# Nanobody mutations against an IclR-like helix-turn-helix protein

The starting design was a 113-residue nanobody (VHH) for which modelling found no reliable placement on its target, an IclR-like helix-turn-helix domain-containing protein from Acidobacteriota. All structures and binding outcomes here were computed, and none was measured.

Target sequence: MPCMNNNGEITEMARKILTAMSESASLPEIAAKTDVPLYRIRGAVRELVEAGLAAEQDQNYVITEIGAAALKKSGISL

Starting nanobody: QVQLVESGGGLVQPGRSLRLSCAASGYISSLSAMAWYRQAPGKQRELVASIIGSGGINYADSVKGRFTISRDNGKNTVYLQMNSLKPEDTAVYYCNVGVLDYWGQGTQVTVSS

Predicted starting complex, target first:
């Protein structure tokens, strides 16, 4: 499931996931907050980490400064 | 495994321009974000500009309209064109790629009359 379009703009799913990790959160917590099945969350979060929009710390995930900037551009403030 | 080399810094007068370059060695995904940060003495490092893919560009409010980030497809190089430079832009500028573990050594930019 792509989290970014060809322009590098984040998708609606990516916005929901990044918002759910505004404070450090586990994959199950993100799945619960977004109401998205865990297996889809795993793939989406991996894409976000590889892109630099999310960071992993001790099996939890948190939005990066780059991710927060992308949310702000899309009109969502944390 | 990835090395980043910043260049293009220097001493310039207010109102002048500089162009920073960051060349990466090693593999970097075309979807990995590339970014410029800066750190002035006694201050925390701050995000200046980021580019995701070919067009997911963001700027700090303090540099909007003056700075332009761009990315050279296929060369793993990111640029920061800095126009209308001000003394408050004085800082060491760092390039970052993808995860926060990939940083360059930094290039000094000094804007002084």
């Amino acid at each position: 499931m792509p989290c970014m379009n060809n322009n590098g703009e984040i998708t609606e799913m990516a916005r929901k996931i990044l918002t759910a990790m505004s404070e450090s959160a586990s994959l199950p917590e993100i799945a619960a907050k977004t109401d998205v099945p865990l297996y889809r969350i795993r793939g989406a979060v991996r894409e976000l980490v590889e892109a630099g929009l999310a960071a992993e710390q001790d099996q939890n995930y948190v939005i990066t400064e780059i991710g927060a900037a992308a949310l702000k551009k899309s009109g969502i403030s944390l | 495994q990835v090395q980043l080399v910043e260049s293009g810094g220097g001493l310039v007068q207010p109102g002048r321009s500089l162009r920073l370059s960051c060349a990466a060695s090693g593999y970097i995904s075309s979807l990995s974000a590339m970014a410029w940060y800066r750190q002035a003495p006694g201050k925390q490092r701050e995000l200046v500009a980021s580019i995701i893919g070919s067009g997911g560009i963001n700027y700090a409010d303090s540099v909007k309209g003056r700075f332009t980030i761009s990315r050279d497809n296929g060369k793993n190089t990111v640029y920061l064109q800095m126009n209308s430079l001000k003394p408050e832009d004085t800082a060491v500028y760092y390039c970052n790629v993808g995860v926060l573990d990939y940083w360059g050594q930094g290039t000094q930019v000094t804007v002084s009359s």

Residues are numbered sequentially along each chain, not by an antibody scheme. Each variant was built on and compared with the best design so far, called the incumbent. All mutations were in the binder.

## 1. G55E

Under G55E, in CDR2, predicted affinity did not move appreciably, and the starting design remained the incumbent. E55 lay against target N7 and made backbone hydrogen bonds to N7 and K73. Its carboxylate also sat near target E9, and repulsion between the like charges may have offset those contacts.

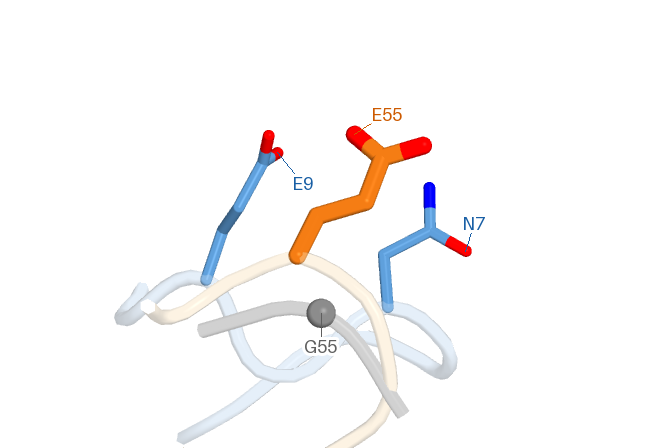
G55E near target N7 and E9, with the old side chain in gray, the new one in orange and target residues in blue. In every panel, a dashed line is a polar contact in that particular model; the discussion ignores those that don't recur across predictions.

## 2. A35S

A35S, in CDR1, brought a predicted decline from the incumbent and was discarded. Serine added a hydroxyl to a small nonpolar side chain, but neither design docked reliably, so no contact could explain the loss.

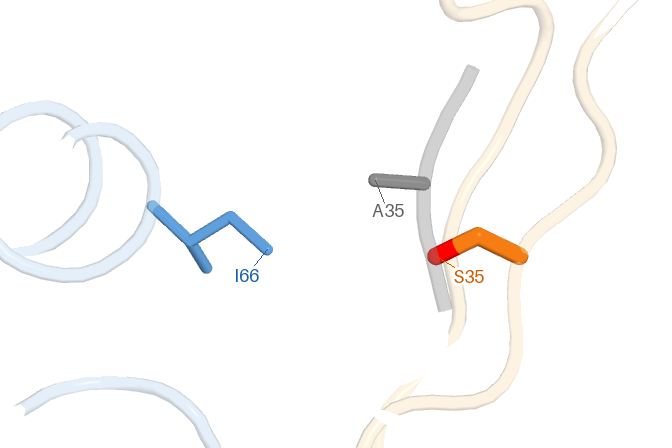
A35S, shown with target I66.

## 3. G55H

G55H, in CDR2, produced roughly equivalent predicted binding and was not kept. With histidine, as with glycine, the binder's position on the target stayed uncertain.

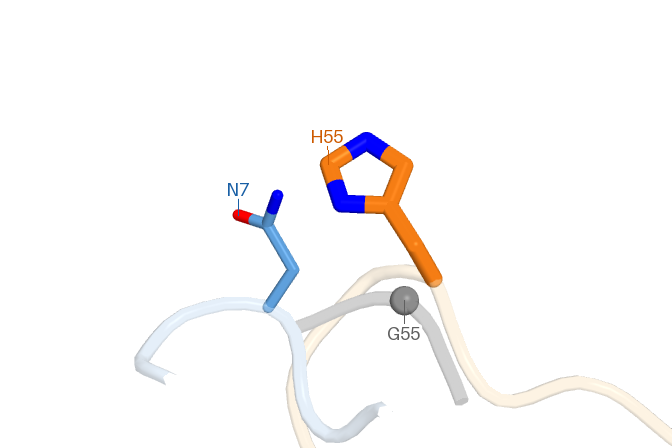
G55H, shown with target N7.

## 4. I57Q

Once I57Q was in CDR2, predicted affinity was higher, and this variant became the incumbent. The binder now had a defined pose, with the Q57 backbone hydrogen-bonded to target K73. Because that bond did not use the side chain, glutamine may have helped indirectly, through loop shape or a more polar surface beside the lysine.

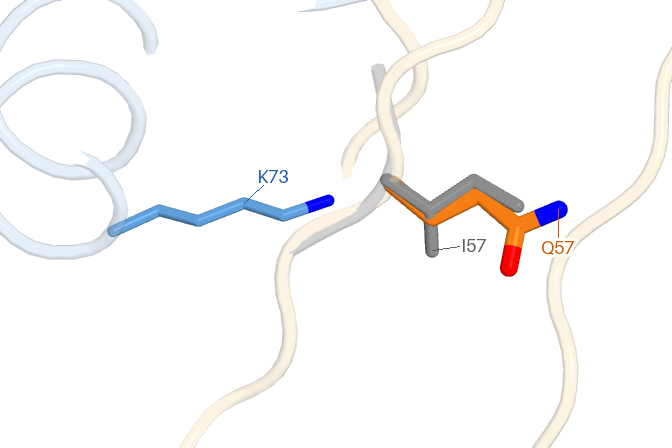
I57Q, shown with target K73.

## 5. L31K and V99H

Together, L31K in CDR1 and V99H in CDR3 were predicted to benefit binding, and both were carried forward. K31 only grazed target M4, E50 and A51, as leucine had. H99 brushed target G52, whereas valine had made no consistent contact. A positive charge near E50 was plausibly favorable, but these faint contacts did not show which mutation mattered.

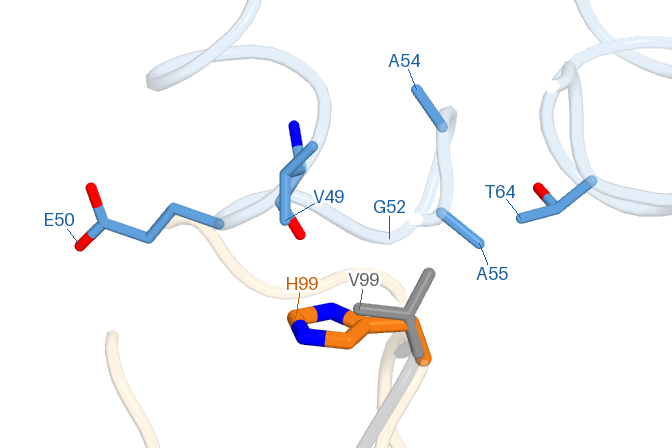
V99H, shown with target V49, E50, G52, A54, A55 and T64.

## 6. G98N and H99P

Under the CDR3 pair G98N and H99P, predicted affinity moved downward, and neither was retained. N98 rested on target I66 and P99 on target G52, firming up previously marginal contacts. Binder Y37 gained a hydrogen bond to target E65, while binder S29 lost one to target E50. Closer CDR3 contact thus did not ensure a better design.

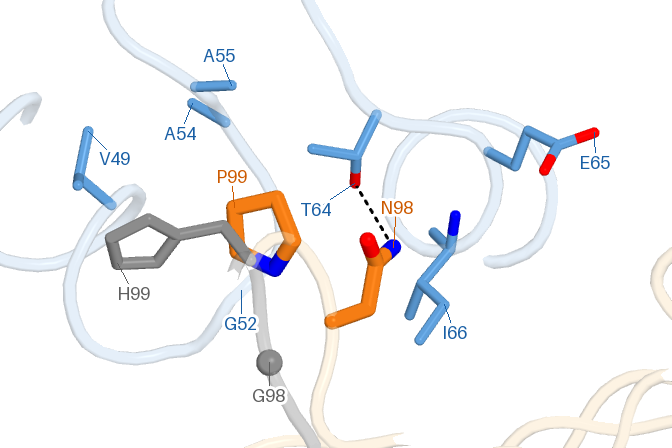
G98N and H99P, shown with target V49, G52, A54, A55, T64, E65 and I66.

## 7. N58D and H99V

N58D in CDR2 with H99V in CDR3 gave a predicted decline, leaving the incumbent in place. N58 had lain against target A69 and K73, but D58 kept only A69, despite a charge that might have attracted the lysine. Returning to V99 removed the light contact with target G52. Either loss could have contributed.

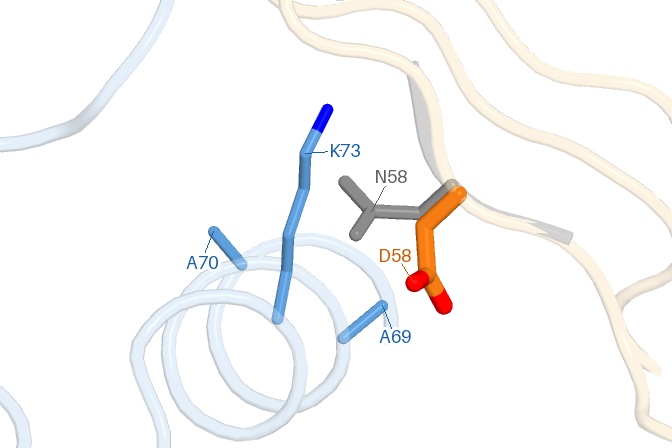
N58D, shown with target A69, A70 and K73.

## 8. N58S

N58S, in CDR2, produced tighter predicted binding and joined the incumbent. Serine gave up the contact with target K73, stayed against A69 and added a hydrogen bond to the A69 backbone. A short polar side chain appeared to fit this helix surface better than the longer amide.

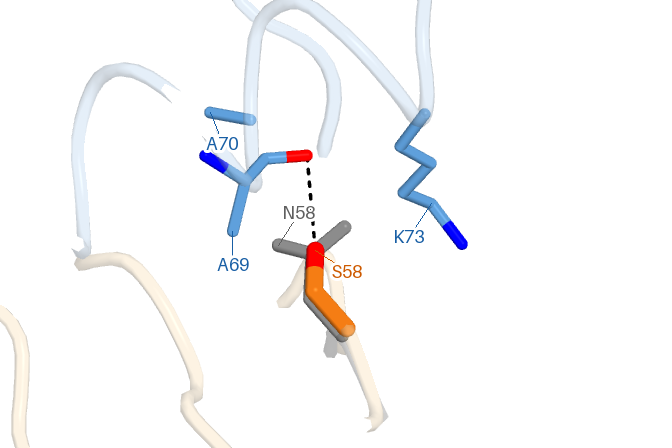
N58S, shown with target A69, A70 and K73.

## 9. A33V and G56P

With A33V in CDR1 and G56P in CDR2, predicted affinity was much lower, and both were dropped. V33 kept alanine's backbone hydrogen bond to target A51 and its contact with I66, and also reached L53. P56 pressed against target G8 and E9 but lost glycine's backbone bond to G8, consistent with proline lacking an amide hydrogen.

Binder S54 also lost its hold on target M4 and G8, and binder A35 left I66. New contacts from binder K31 to M4 and I52 to G8 evidently did not compensate. Disrupted CDR2 bonding was a plausible cause, although neither mutation was tested alone.

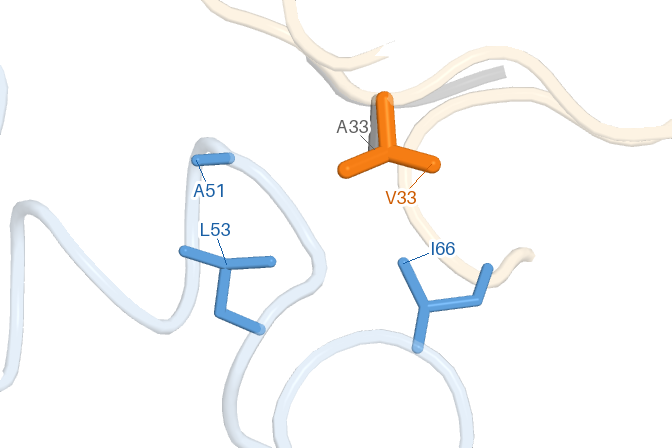
A33V, shown with target A51, L53 and I66.

## 10. A33L and S54R

A33L in CDR1 with S54R in CDR2 was predicted to be strongly detrimental and was rejected. In the incumbent, A33 met target A51 and I66, while S54 nestled against M4 and G8 and hydrogen-bonded to the G8 backbone. The variant had no dependable pose, suggesting that one or both larger side chains did not fit.

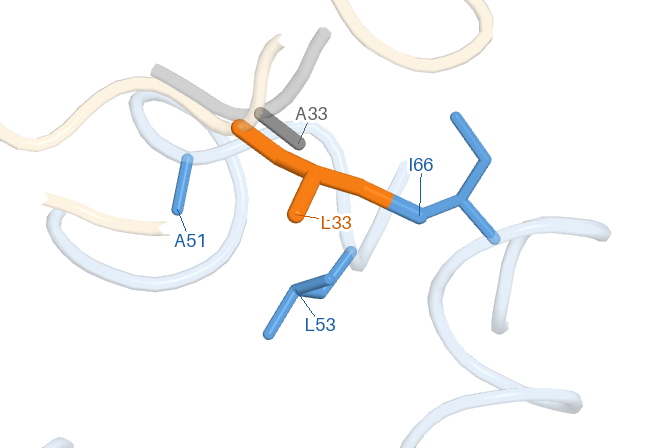
A33L, shown with target A51, L53 and I66.

## 11. G98N

Under G98N alone, in CDR3, predicted affinity fell steeply, and the incumbent stood. G98 had skimmed target A51, G52 and I66, and with asparagine the binder no longer docked convincingly. Both variants carrying N98 had now fared worse, suggesting a need for glycine's small size or backbone freedom.

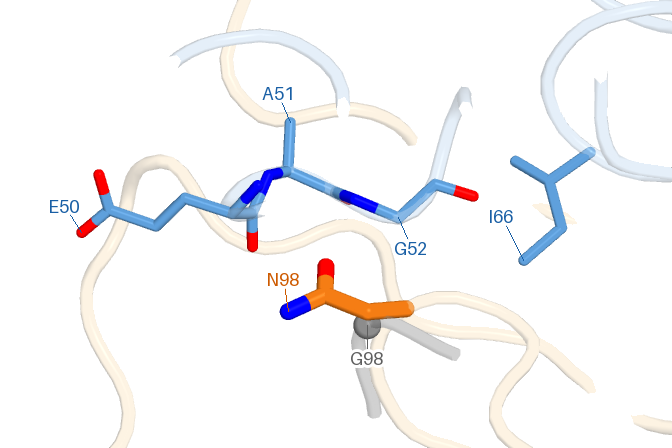
G98N, with the variant laid onto the earlier design's pose beside target E50, A51, G52 and I66.

## 12. S29K

S29K, in CDR1, showed no real departure from the incumbent's predicted affinity and was not adopted. Serine had only brushed target E50, whereas lysine lay against it and formed a salt bridge. The cost of desolvating and ordering a flexible lysine may have cancelled the attraction.

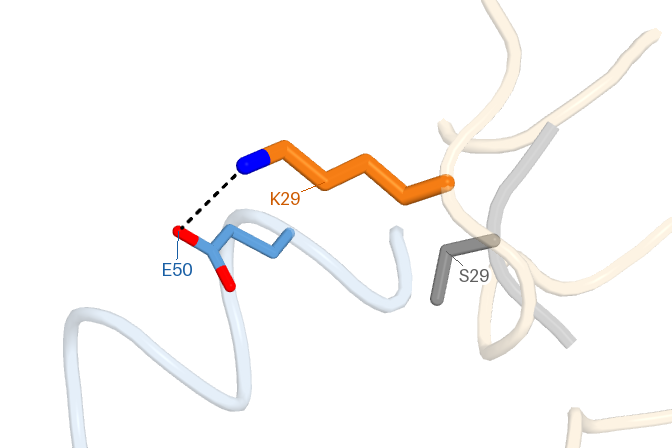
S29K, shown with target E50.

## 13. H99P and L100P

H99P and L100P, both in CDR3, produced tighter predicted binding, and the double mutant became the incumbent. H99 had by then rested on target T64, while P99 lay against E50. Residue 100 made no lasting target contact as either leucine or proline. Binder K31 gained a salt bridge to E50, and binder S58 lost its hydrogen bond to A69. The prolines may have stiffened CDR3 in a shape that favored the bridge, but their contributions were not separated.

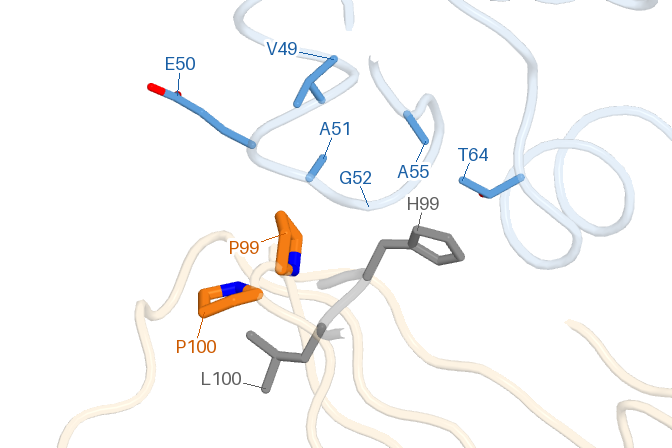
H99P and L100P, shown with target V49, E50, A51, G52, A55 and T64.

## 14. S50W and S54T

Once S50W and S54T were in CDR2, predicted affinity was far lower, and neither was kept. W50 extended serine's contact with target I66 to A69, but T54 lost the contacts with M4 and G8, including the hydrogen bond. The backbone bonds from binder G56 to G8 and Q57 to K73 also disappeared, as did binder A33's contact with I66.

Binder I52 gained contacts with M4 and I66, and S58 a hydrogen bond to K73. This reshuffling suggested that added bulk at one or both positions had displaced the loop.

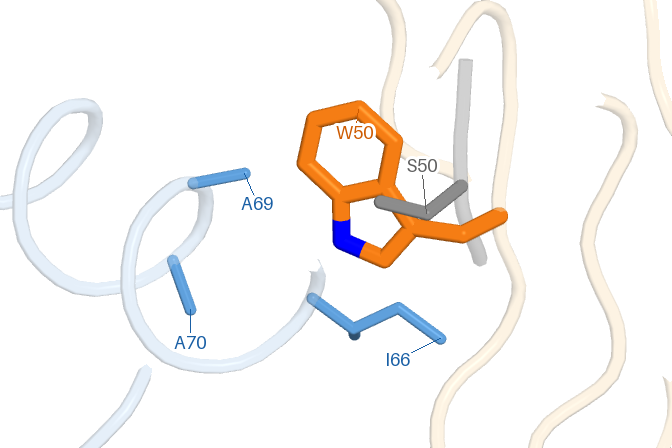
S50W, shown with target I66, A69 and A70.

## 15. I52L and G55Y

The CDR2 pair I52L and G55Y was predicted to be highly detrimental and was discarded. I52 had lightly touched target M4, G8, I10, A51, L53 and I66, whereas L52 settled on M4 alone. Y55 lay against N7, replacing glycine's slight contact with G8.

Binder S32 gained a hydrogen bond to the E50 backbone and P99 reached V49. However, the K31 salt bridge was lost, along with S54's contact with M4 and bond to G8. Those losses probably outweighed the gains, though neither mutation could be singled out.

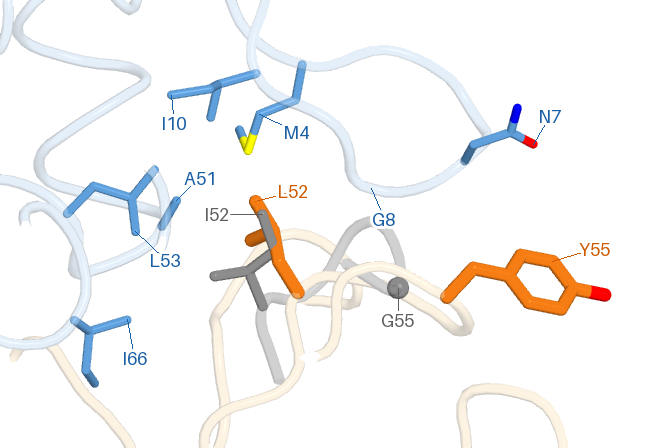
I52L and G55Y, shown with target M4, N7, G8, I10, A51, L53 and I66.

## 16. P99L

Under P99L, in CDR3, predicted affinity moved downward, so proline stayed. Leucine kept the contact with target E50 and added V49, and binder S58 regained its bond to A69. However, the K31 salt bridge broke and binder framework residue L47 left target I66. In this background, proline's constraint on the loop seemed more valuable than extra hydrophobic contact.

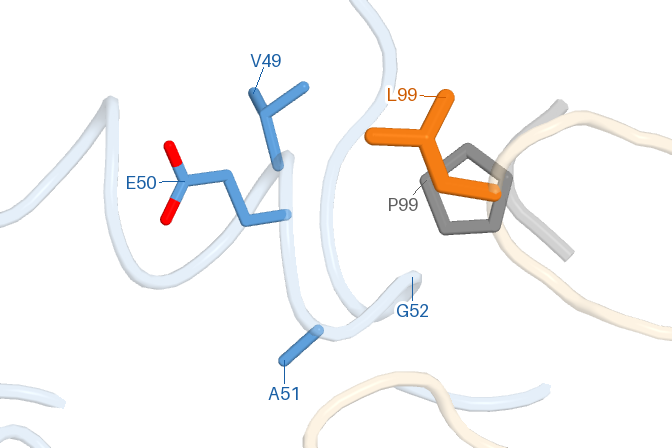
P99L, shown with target V49, E50, A51 and G52.

## 17. K31L

K31L, in CDR1, caused a large predicted decline and was rejected. The salt bridge to target E50 vanished and the binder adopted a different pose, with L31 only glancing off target V62, I63, T64, E65 and A68. This single reversion suggested that the lysine helped fix the incumbent's orientation.

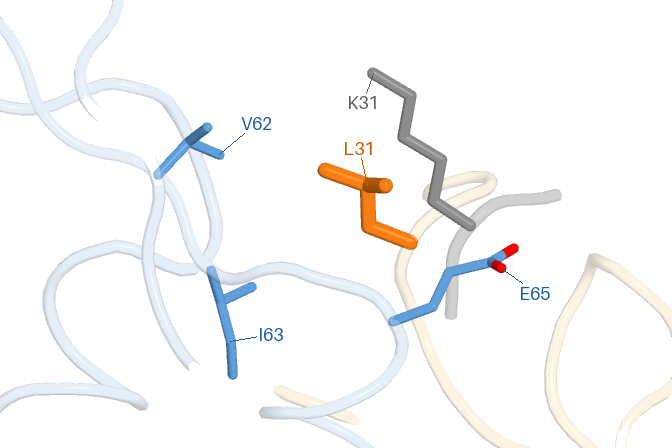
K31L, with the old binder laid onto the new pose beside target V62, I63 and E65.

## 18. S58N

S58N, in CDR2, produced looser predicted binding, and serine was retained. Asparagine kept the contact with target A69 and again reached K73. Serine was preferred even though it made no hydrogen bond to A69 in this incumbent, so its smaller size may have mattered more than that bond.

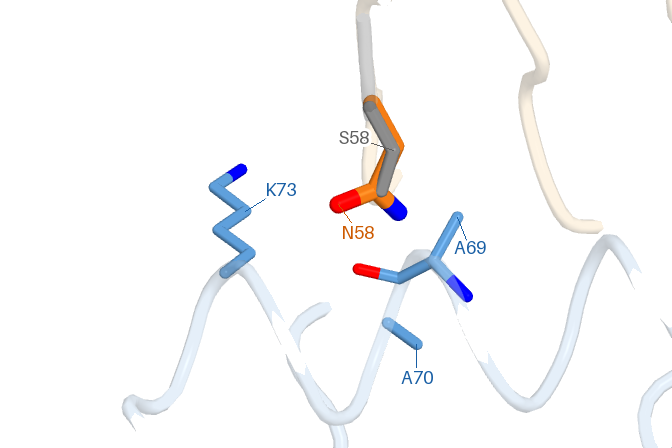
S58N, shown with target A69, A70 and K73.

## The best design and what the target favors

The best design was variant 13, carrying L31K, I57Q, N58S, V99P and L100P relative to the start. It had a confidently modelled interface and far better predicted binding than the starting nanobody.

Final nanobody: QVQLVESGGGLVQPGRSLRLSCAASGYISSKSAMAWYRQAPGKQRELVASIIGSGGQSYADSVKGRFTISRDNGKNTVYLQMNSLKPEDTAVYYCNVGPPDYWGQGTQVTVSS

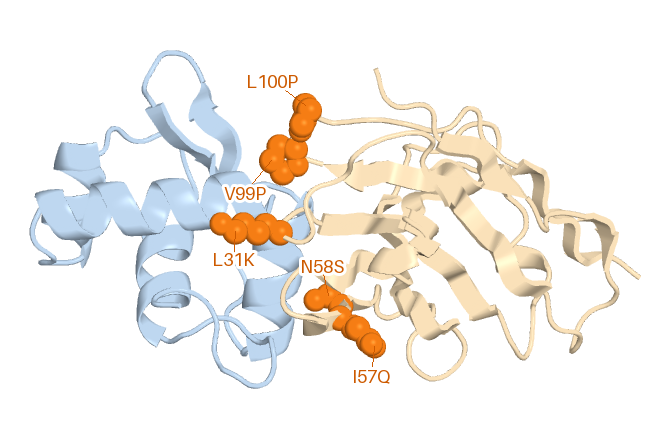
The final complex, with the target in pale blue, the binder in pale orange and side chains differing from the start as orange spheres.

The predictions favored a close fit around helical target I66, made by small binder residues A33, A35 and S50 and by framework L47, which also met E65. At the target's N-terminal loop, they favored a compact CDR2, with S54 against M4 and both S54 and G56 hydrogen-bonded to the G8 backbone. Along the I66 helix, they favored a small serine at 58 against A69 and glutamine at 57, whose backbone bonded to K73. Framework D61 paired with target K72, although it was never varied.

At target E50, the predictions favored a positive lysine at binder position 31 and a rigid proline at 99, preceded by glycine at 98. A further lysine at 29 added no clear benefit.

They disfavored asparagine at 58 or 98 and leucine at 31 or 99. On the weaker evidence of paired mutations, they also argued against more bulk at 33, 50 or 54, proline at 56, and L52 combined with Y55. Extra contacts repeatedly failed to help when they came at the expense of the G8 hydrogen bonds or the K31–E50 salt bridge.